Engineer: The target is a bacterial metallopeptidase family protein, with sequence: MRVTDEEFELLVEEALDSIPEGFHKYLQEVAVDVEDMPDAAVCRDLKIRDPRTLLGLYHGTPLTKRHVEAPFRYPERIVLYKANIENMCRSRARMVEQIRKTVLHEVGHHFGLGERQLRELGY

The starting nanobody, numbered sequentially like the target, is: QLQLVESGGGLVQAGGSMRLSCAASGSVRFYAWGWHRQAPGKQRELVAAIAGDEIEYDDSVKGRFTISRDNTKNTVYLQMNSLKVEDTAVYYCARYRGADYRPEYWGQGTQVTVSS

Folding the sequences together gives this model.
Amino acid sequence: MRVTDEEFELLVEEALDSIPEGFHKYLQEVAVDVEDMPDAAVCRDLKIRDPRTLLGLYHGTPLTKRHVEAPFRYPERIVLYKANIENMCRSRARMVEQIRKTVLHEVGHHFGLGERQLRELGY
Amino acid sequence: QLQLVESGGGLVQAGGSMRLSCAASGSVRFYAWGWHRQAPGKQRELVAAIAGDEIEYDDSVKGRFTISRDNTKNTVYLQMNSLKVEDTAVYYCARYRGADYRPEYWGQGTQVTVSS
Repeated sequence: MRVTDEEFELLVEEALDSIPEGFHKYLQEVAVDVEDMPDAAVCRDLKIRDPRTLLGLYHGTPLTKRHVEAPFRYPERIVLYKANIENMCRSRARMVEQIRKTVLHEVGHHFGLGERQLRELGY
Repeated sequence: QLQLVESGGGLVQAGGSMRLSCAASGSVRFYAWGWHRQAPGKQRELVAAIAGDEIEYDDSVKGRFTISRDNTKNTVYLQMNSLKVEDTAVYYCARYRGADYRPEYWGQGTQVTVSS
């Protein structure tokens, strides 16, 4: 199911607002970005053969190779891959649920939360 | 498709204050946002950027300028205090591409003129 970029951002807001309050402390310091698909460089670095399988990615640390054109320190962020999420969802409600799961998974993995802890938070 | 409209510029005396606004046609809760400026005959340079809770300033404006955002108004702000003649420029709002933080969307700019 395809949505506009503006509609997708509203679904992301809904998904983030639905995340249990105990998890919000991990979200407040993290930027959230939306891209259609992962770049070839991302897929190469992660050894992903099929870019269509990557729904989100947490960028937790600045790269050791500083990009000369990047004028400030790279903040921690989650990137959501819009086209890949759209391709697996048939409704807006399912898309909100998938975004929520993707965010919880990426943040949880980054902060060392186990699968059991994620389930207890409503993942 | 995203549109950015800067406002709040004008003429101000040195030592004065001014607040610029960047109204976005979409959410400002996400992505990285920044202010750049271009003085006559110079290249566009970063002034300030915000992403999540992280904020960066150019050294020339630290302690004088503050970037912030209001998610309910879809607006990014630049509060400029203790203005100097060298702050005279056209100020541009930008949204950055997430993967490499290159500016992807720009507003049309607002003129700030600081007179001595």

Analyst: All structures and binding effects here are predicted rather than measured.

Engineer: What happens with tryptophan in place of the binder's Tyr31, lysine in place of Arg97 and asparagine in place of Asp100?

Analyst: Tyr31, in CDR1, contacts target Glu9 and Val32 through Val34. In CDR3, Arg97 pairs with target Asp39 and Asp100 grazes Ala70. Predicted affinity increases, making this mutant the reference. Trp31 spans target Glu9, Val12, Glu13, Val32 and Val34, Lys97 pairs with Asp5 and Glu9, and Asn100 meets His67. The larger ring may better fill the space between helix and strand, though no mutation is isolated.

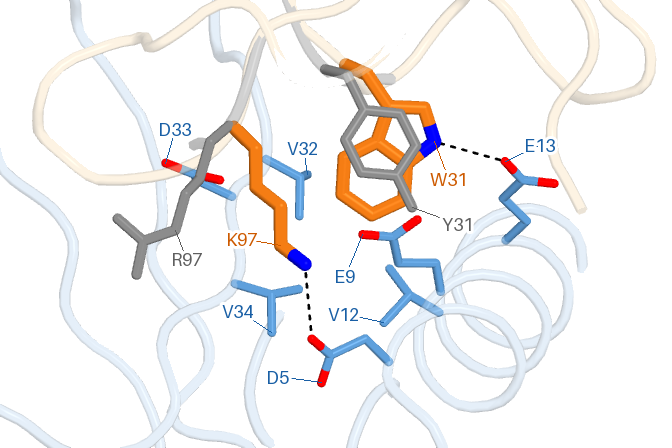
Tryptophan in place of Tyr31 and lysine in place of Arg97, with old side chains gray, new ones orange, and target residues, including Glu9 and Val12, blue. Dashes in these pictures mark polar contacts in a single prediction; only those that persist from model to model count as bonds in the text.

Engineer: And phenylalanine in place of Gly52, glutamine in place of Arg95 and isoleucine in place of Tyr96?

Analyst: Gly52, in CDR2, skims target Gln28 through Ala31. In CDR3, Arg95 forms a salt bridge with target Glu9 and Tyr96 rests on Pro71. Computed binding goes down sharply, with no reliable placement of the binder. Crowding at position 52 or the missing charge could be responsible.

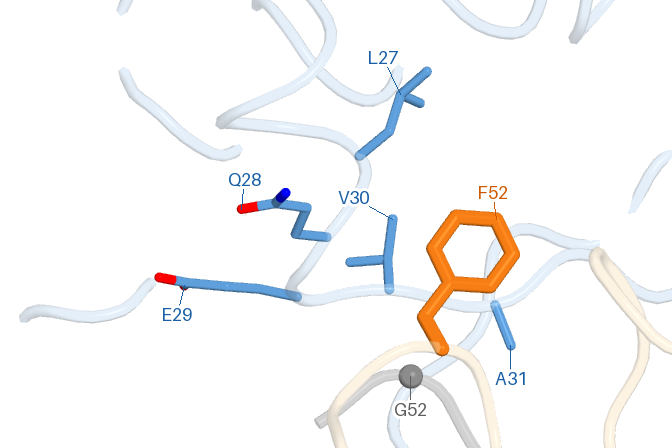
Phenylalanine in place of Gly52, beside target Gln28 through Ala31.

Engineer: What about valine in place of Gly52 with asparagine in place of Arg95?

Analyst: The same close approach and salt bridge are involved. This mutant is predicted to bind far worse, and its position is uncertain. Tyr96 is intact here, so changing the other two positions is enough to do harm.

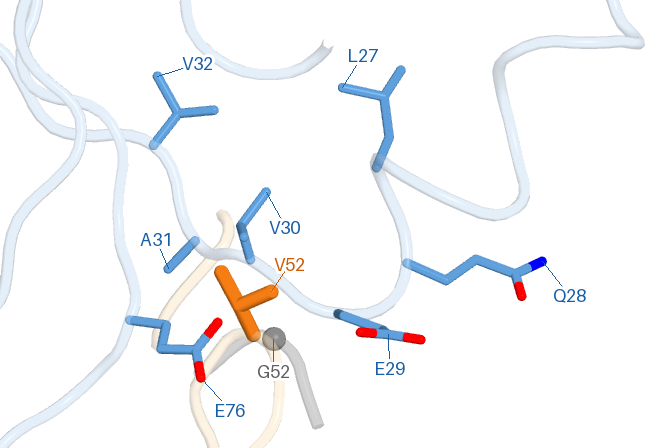
Valine in place of Gly52, overlaid on the reference pose near target Glu29 and Val30.

Engineer: How does asparagine in place of Trp31 fare with tyrosine in place of Asn100?

Analyst: Trp31 covers the target's valines and hydrogen-bonds to Glu13, while Asn100 touches target His67. Predicted affinity is much lower, and no trustworthy complex emerges. A small polar side chain probably cannot cover that patch, although Tyr100 may contribute.

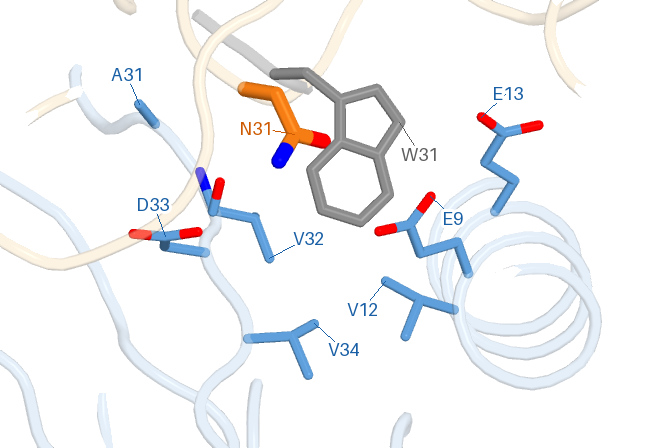
Asparagine in place of Trp31, overlaid on the reference pose near target Val12, Val32 and Val34.

Engineer: Suppose we take glutamate in place of Ser27, isoleucine in place of Phe30 and lysine in place of Trp31?

Analyst: All three touch target Glu13, and Phe30 also meets Leu16 and Val32. The mutant underperforms badly in silico, leaving no dependable contacts to read. Plausibly, glutamate repels the acidic helix and the replacements for both rings fit its nonpolar residues poorly.

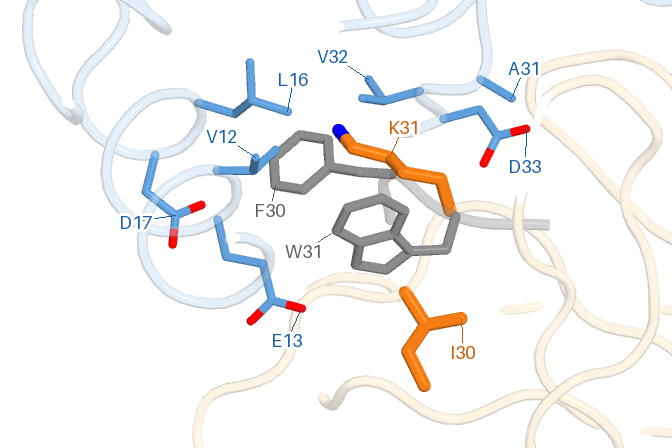
Lysine in place of Trp31 and isoleucine in place of Phe30, overlaid on the reference pose near target Glu13 and Leu16.

Engineer: And asparagine in place of Arg95 with tryptophan in place of Tyr101?

Analyst: Arg95 pairs with target Glu9, and CDR3's Tyr101 lies against target Pro71, Phe72, Pro75 and Arg77. Predicted affinity decreases steeply, with no convincing docking. The lost salt bridge is again a suspect, but the larger ring could also fit badly.

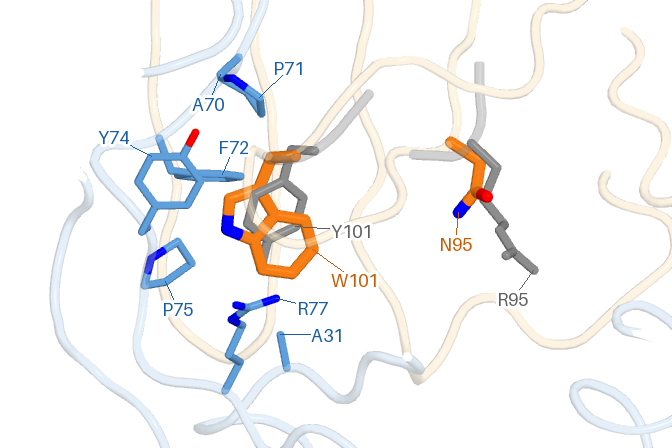
Tryptophan in place of Tyr101 and asparagine in place of Arg95, with target Phe72, Pro75 and Arg77.

Engineer: What comes of glutamate in place of Asp53 and alanine in place of Gly98?

Analyst: Asp53 sits against the like-charged target Glu29, and Gly98's backbone bonds to target Asp33 and Arg77. Computed binding goes up, and both mutations join the reference. Glu53 adds a backbone hydrogen bond to target Gln28 but stays near Glu29, while Ala98 keeps the Asp33 bond. Binder Glu54 and Lys97 gain salt bridges to target Arg73 and Glu35, respectively, so the loops may settle more favorably.

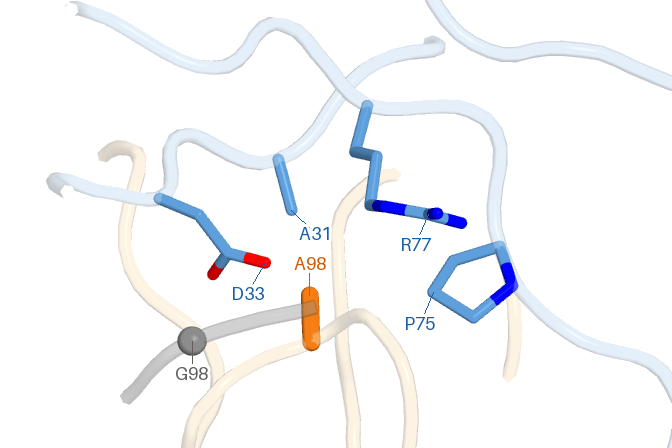
Alanine in place of Gly98, near target Asp33 and Arg77.

Engineer: How about tyrosine in place of Phe30 and leucine in place of Tyr96?

Analyst: Phe30 now rests on target Leu16 and Asp17 and pairs backbones with Val32, while Tyr96 only brushes target Asp33. Predicted affinity is much higher, and this becomes the reference. Tyr30 keeps those contacts and hydrogen-bonds to Asp17's side chain and backbone, while Leu96 remains marginal. The added hydroxyl is a plausible cause, though the mutations are not separated.

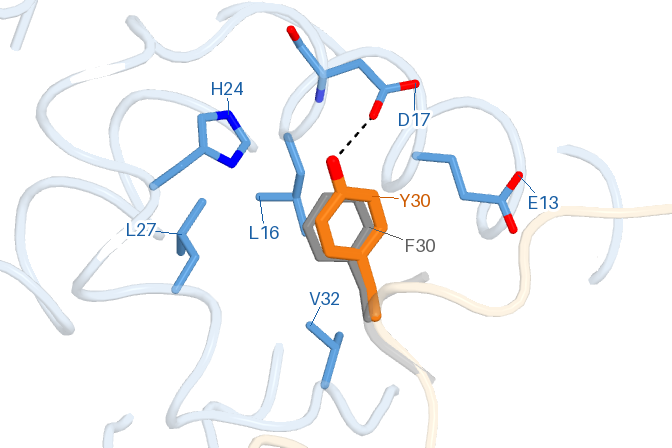
Tyrosine in place of Phe30, near target Glu13, Leu16 and Asp17.

Engineer: What about tyrosine in place of Trp31, arginine in place of Lys97 and serine in place of Ala99?

Analyst: Trp31 covers the valine patch, Lys97 contacts target Asp33 through Glu35, and Ala99 meets target Asp33 and Arg77. The mutant is predicted to bind much worse. Arg97 and Ser99 preserve their positions' contacts, but Tyr31 retains only target Glu13, suggesting that lost nonpolar packing matters.

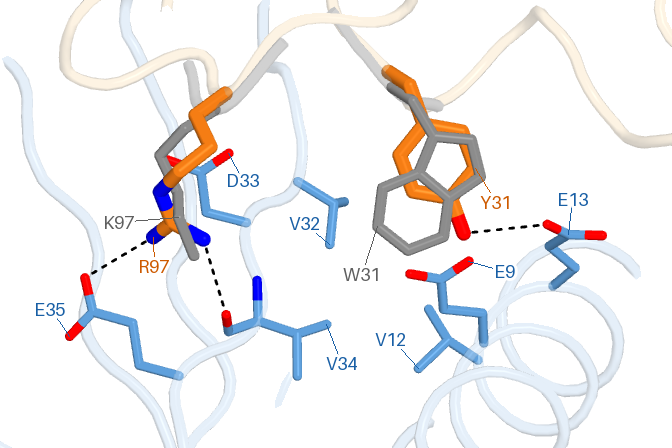
Tyrosine in place of Trp31 and arginine in place of Lys97, near target Glu13, Asp33 and Glu35.

Engineer: And lysine in place of Ser27, alanine in place of Trp31 and glutamine in place of Glu56?

Analyst: Ser27 touches target Glu13, Trp31 bridges helix and strand, and CDR2's Glu56 lies against target Phe72 and Arg73. Computed binding goes down markedly. Lys27 gains a salt bridge to target Asp17 and Gln56 keeps a bond to Arg73's backbone, but Ala31 makes no lasting contact. The new charge pair apparently cannot offset the lost packing.

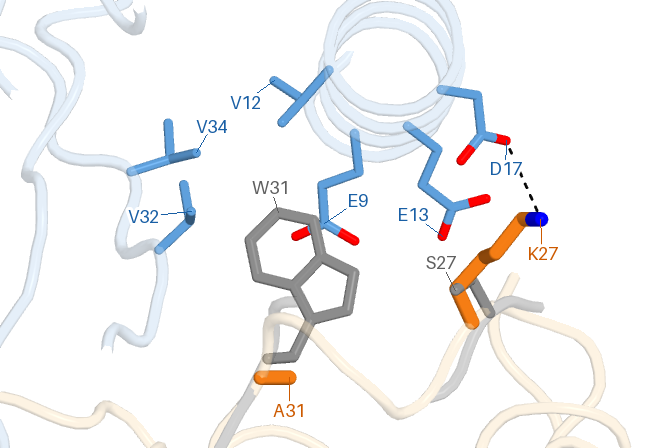
Alanine in place of Trp31 and lysine in place of Ser27, near target Val12, Glu13 and Asp17.

Engineer: What happens with isoleucine in place of Tyr30, asparagine in place of Trp31 and methionine in place of Gly52?

Analyst: Tyr30 bonds to target Asp17, Trp31 covers the valines, and Gly52 skims target Gln28 through Ala31. Predicted affinity decreases greatly. Ile30 shifts to target Glu9 and Val12, Asn31 makes only a backbone bond with Val32, and Met52 meets Val30. Losing both rings probably undoes CDR1's fit.

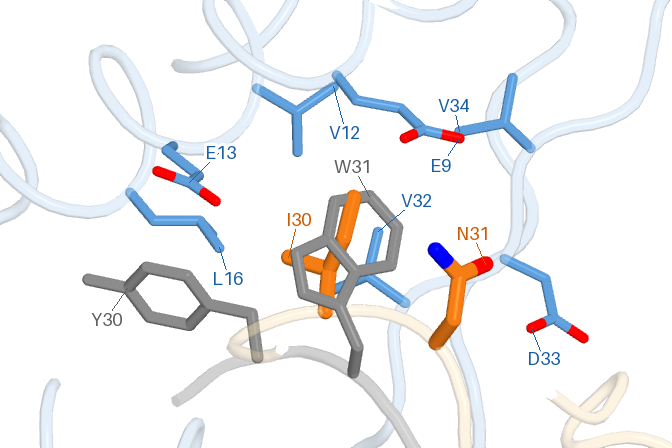
Isoleucine in place of Tyr30 and asparagine in place of Trp31, near target Glu9, Val12 and Val32.

Engineer: How does tyrosine in place of Glu56 fare with asparagine in place of Leu96?

Analyst: Glu56 contacts target Phe72 and Arg73, and Leu96 grazes target Asp33. Predicted affinity is about the same, so the reference stands. Neither new residue holds a contact, which suggests these positions contribute little.

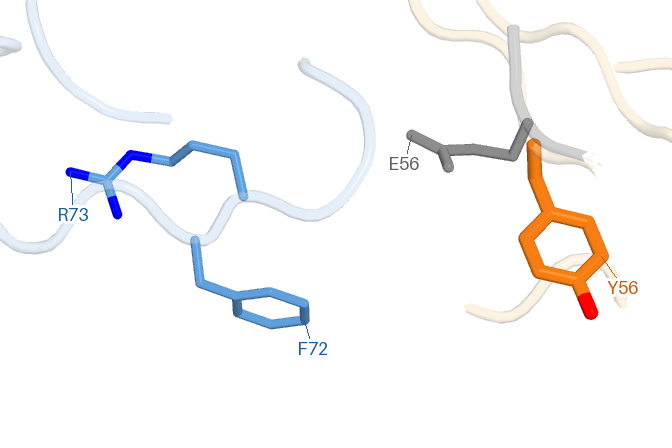
Tyrosine in place of Glu56, with target Phe72 and Arg73.

Engineer: And histidine in place of Arg29 with leucine in place of Ala99?

Analyst: Arg29, in CDR1, hydrogen-bonds to target His24, while Ala99 contacts target Asp33 and Arg77. This mutant underperforms in silico. His29 only brushes target His24 and Gln28, Leu99 keeps alanine's contacts, and binder Tyr101 loses target Tyr74. The lost hydrogen bond or leucine's bulk might matter, but the contacts do not settle it.

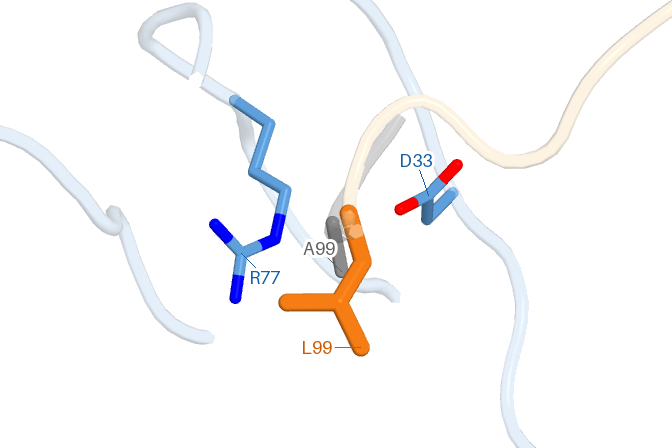
Leucine in place of Ala99, beside target Asp33 and Arg77.

Engineer: What about arginine in place of Ser27 and glycine in place of Glu53?

Analyst: Ser27 touches target Glu13, and Glu53 bonds to target Gln28 while lying near Glu29. The mutant outperforms the reference in silico and replaces it. Arg27 forms a salt bridge with target Asp17, and Gly53 pairs backbones with Glu29. Added attraction and relieved repulsion could both help on this acidic surface.

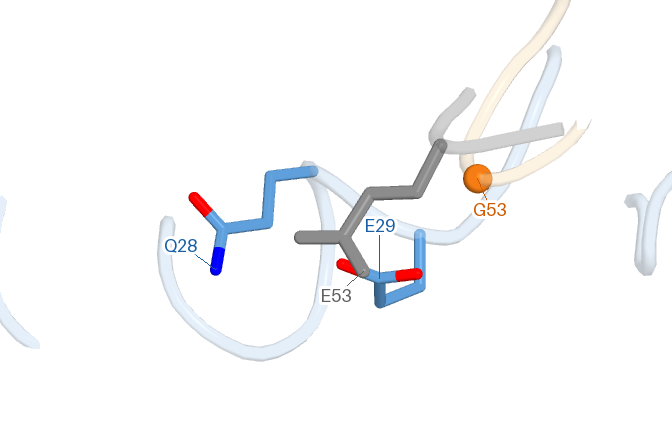
Glycine in place of Glu53, beside target Gln28 and Glu29.

Engineer: Suppose we take serine in place of Arg29 and histidine in place of Tyr105?

Analyst: Arg29 now just leans on target His24, and CDR3's Tyr105 touches target Glu6 and bonds to Glu9. Computed binding is essentially unchanged, and the reference stays. Ser29 loses contact and His105 scarcely reaches Glu9, so those interactions appear dispensable.

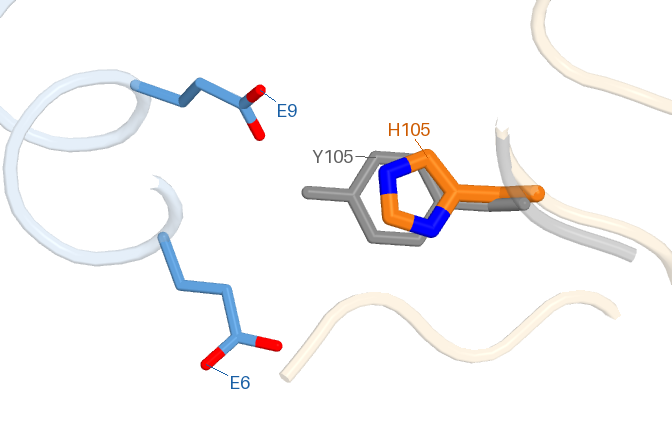
Histidine in place of Tyr105, with target Glu6 and Glu9.

Engineer: And leucine in place of Arg95 with phenylalanine in place of Tyr101?

Analyst: Arg95 pairs with target Glu9, while Tyr101 sits against target Phe72, Tyr74 and Pro75 and bonds to Arg73's backbone. Predicted affinity is far lower, with no reliable bound arrangement. Losing the charge, the hydroxyl or both could explain it.

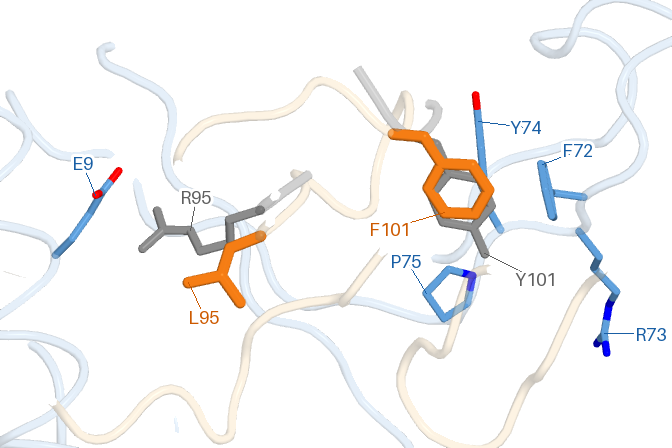
Phenylalanine in place of Tyr101 and leucine in place of Arg95, with target Glu9 and Phe72 through Pro75.

Engineer: Which design ranks highest overall?

Analyst: The reference carrying Arg27, Tyr30, Trp31, Gly53, Leu96, Lys97, Ala98 and Asn100, which is predicted to bind far better than the start. Its sequence is: QLQLVESGGGLVQAGGSMRLSCAASGRVRYWAWGWHRQAPGKQRELVAAIAGGEIEYDDSVKGRFTISRDNTKNTVYLQMNSLKVEDTAVYYCARLKAANYRPEYWGQGTQVTVSS

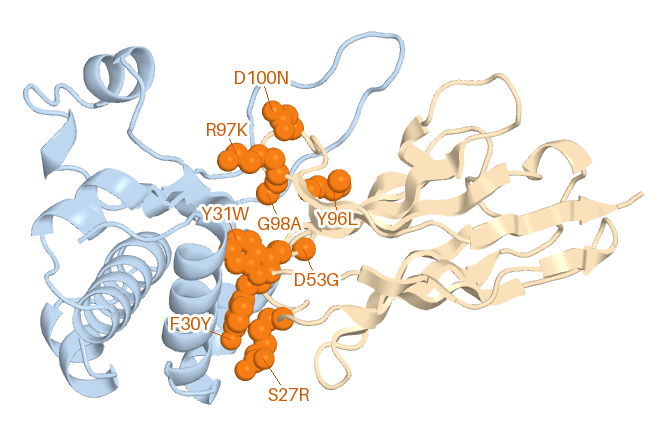
The final complex, with the target pale blue, the binder pale orange and side chains that differ from the start as orange spheres.

Engineer: What does this target want from a binder?

Analyst: The predictions favor two aromatics in CDR1: tryptophan at 31 over target Val12, Val32 and Val34, and tyrosine at 30 against Leu16, bonding to Asp17. They also favor positive charge facing the acidic helix, with binder Arg27 at target Asp17 and Arg95 at Glu9. Small residues at binder positions 53, 98 and 99 supply backbone hydrogen bonds, and Tyr101 covers the target loop around Phe72.

They argue against shrinking binder position 31, enlarging Gly52, removing Arg95 or leaving an acid beside target Glu29. Positions 56, 96 and 105 look more tolerant. Because every mutant combines mutations, each of these preferences remains an inference.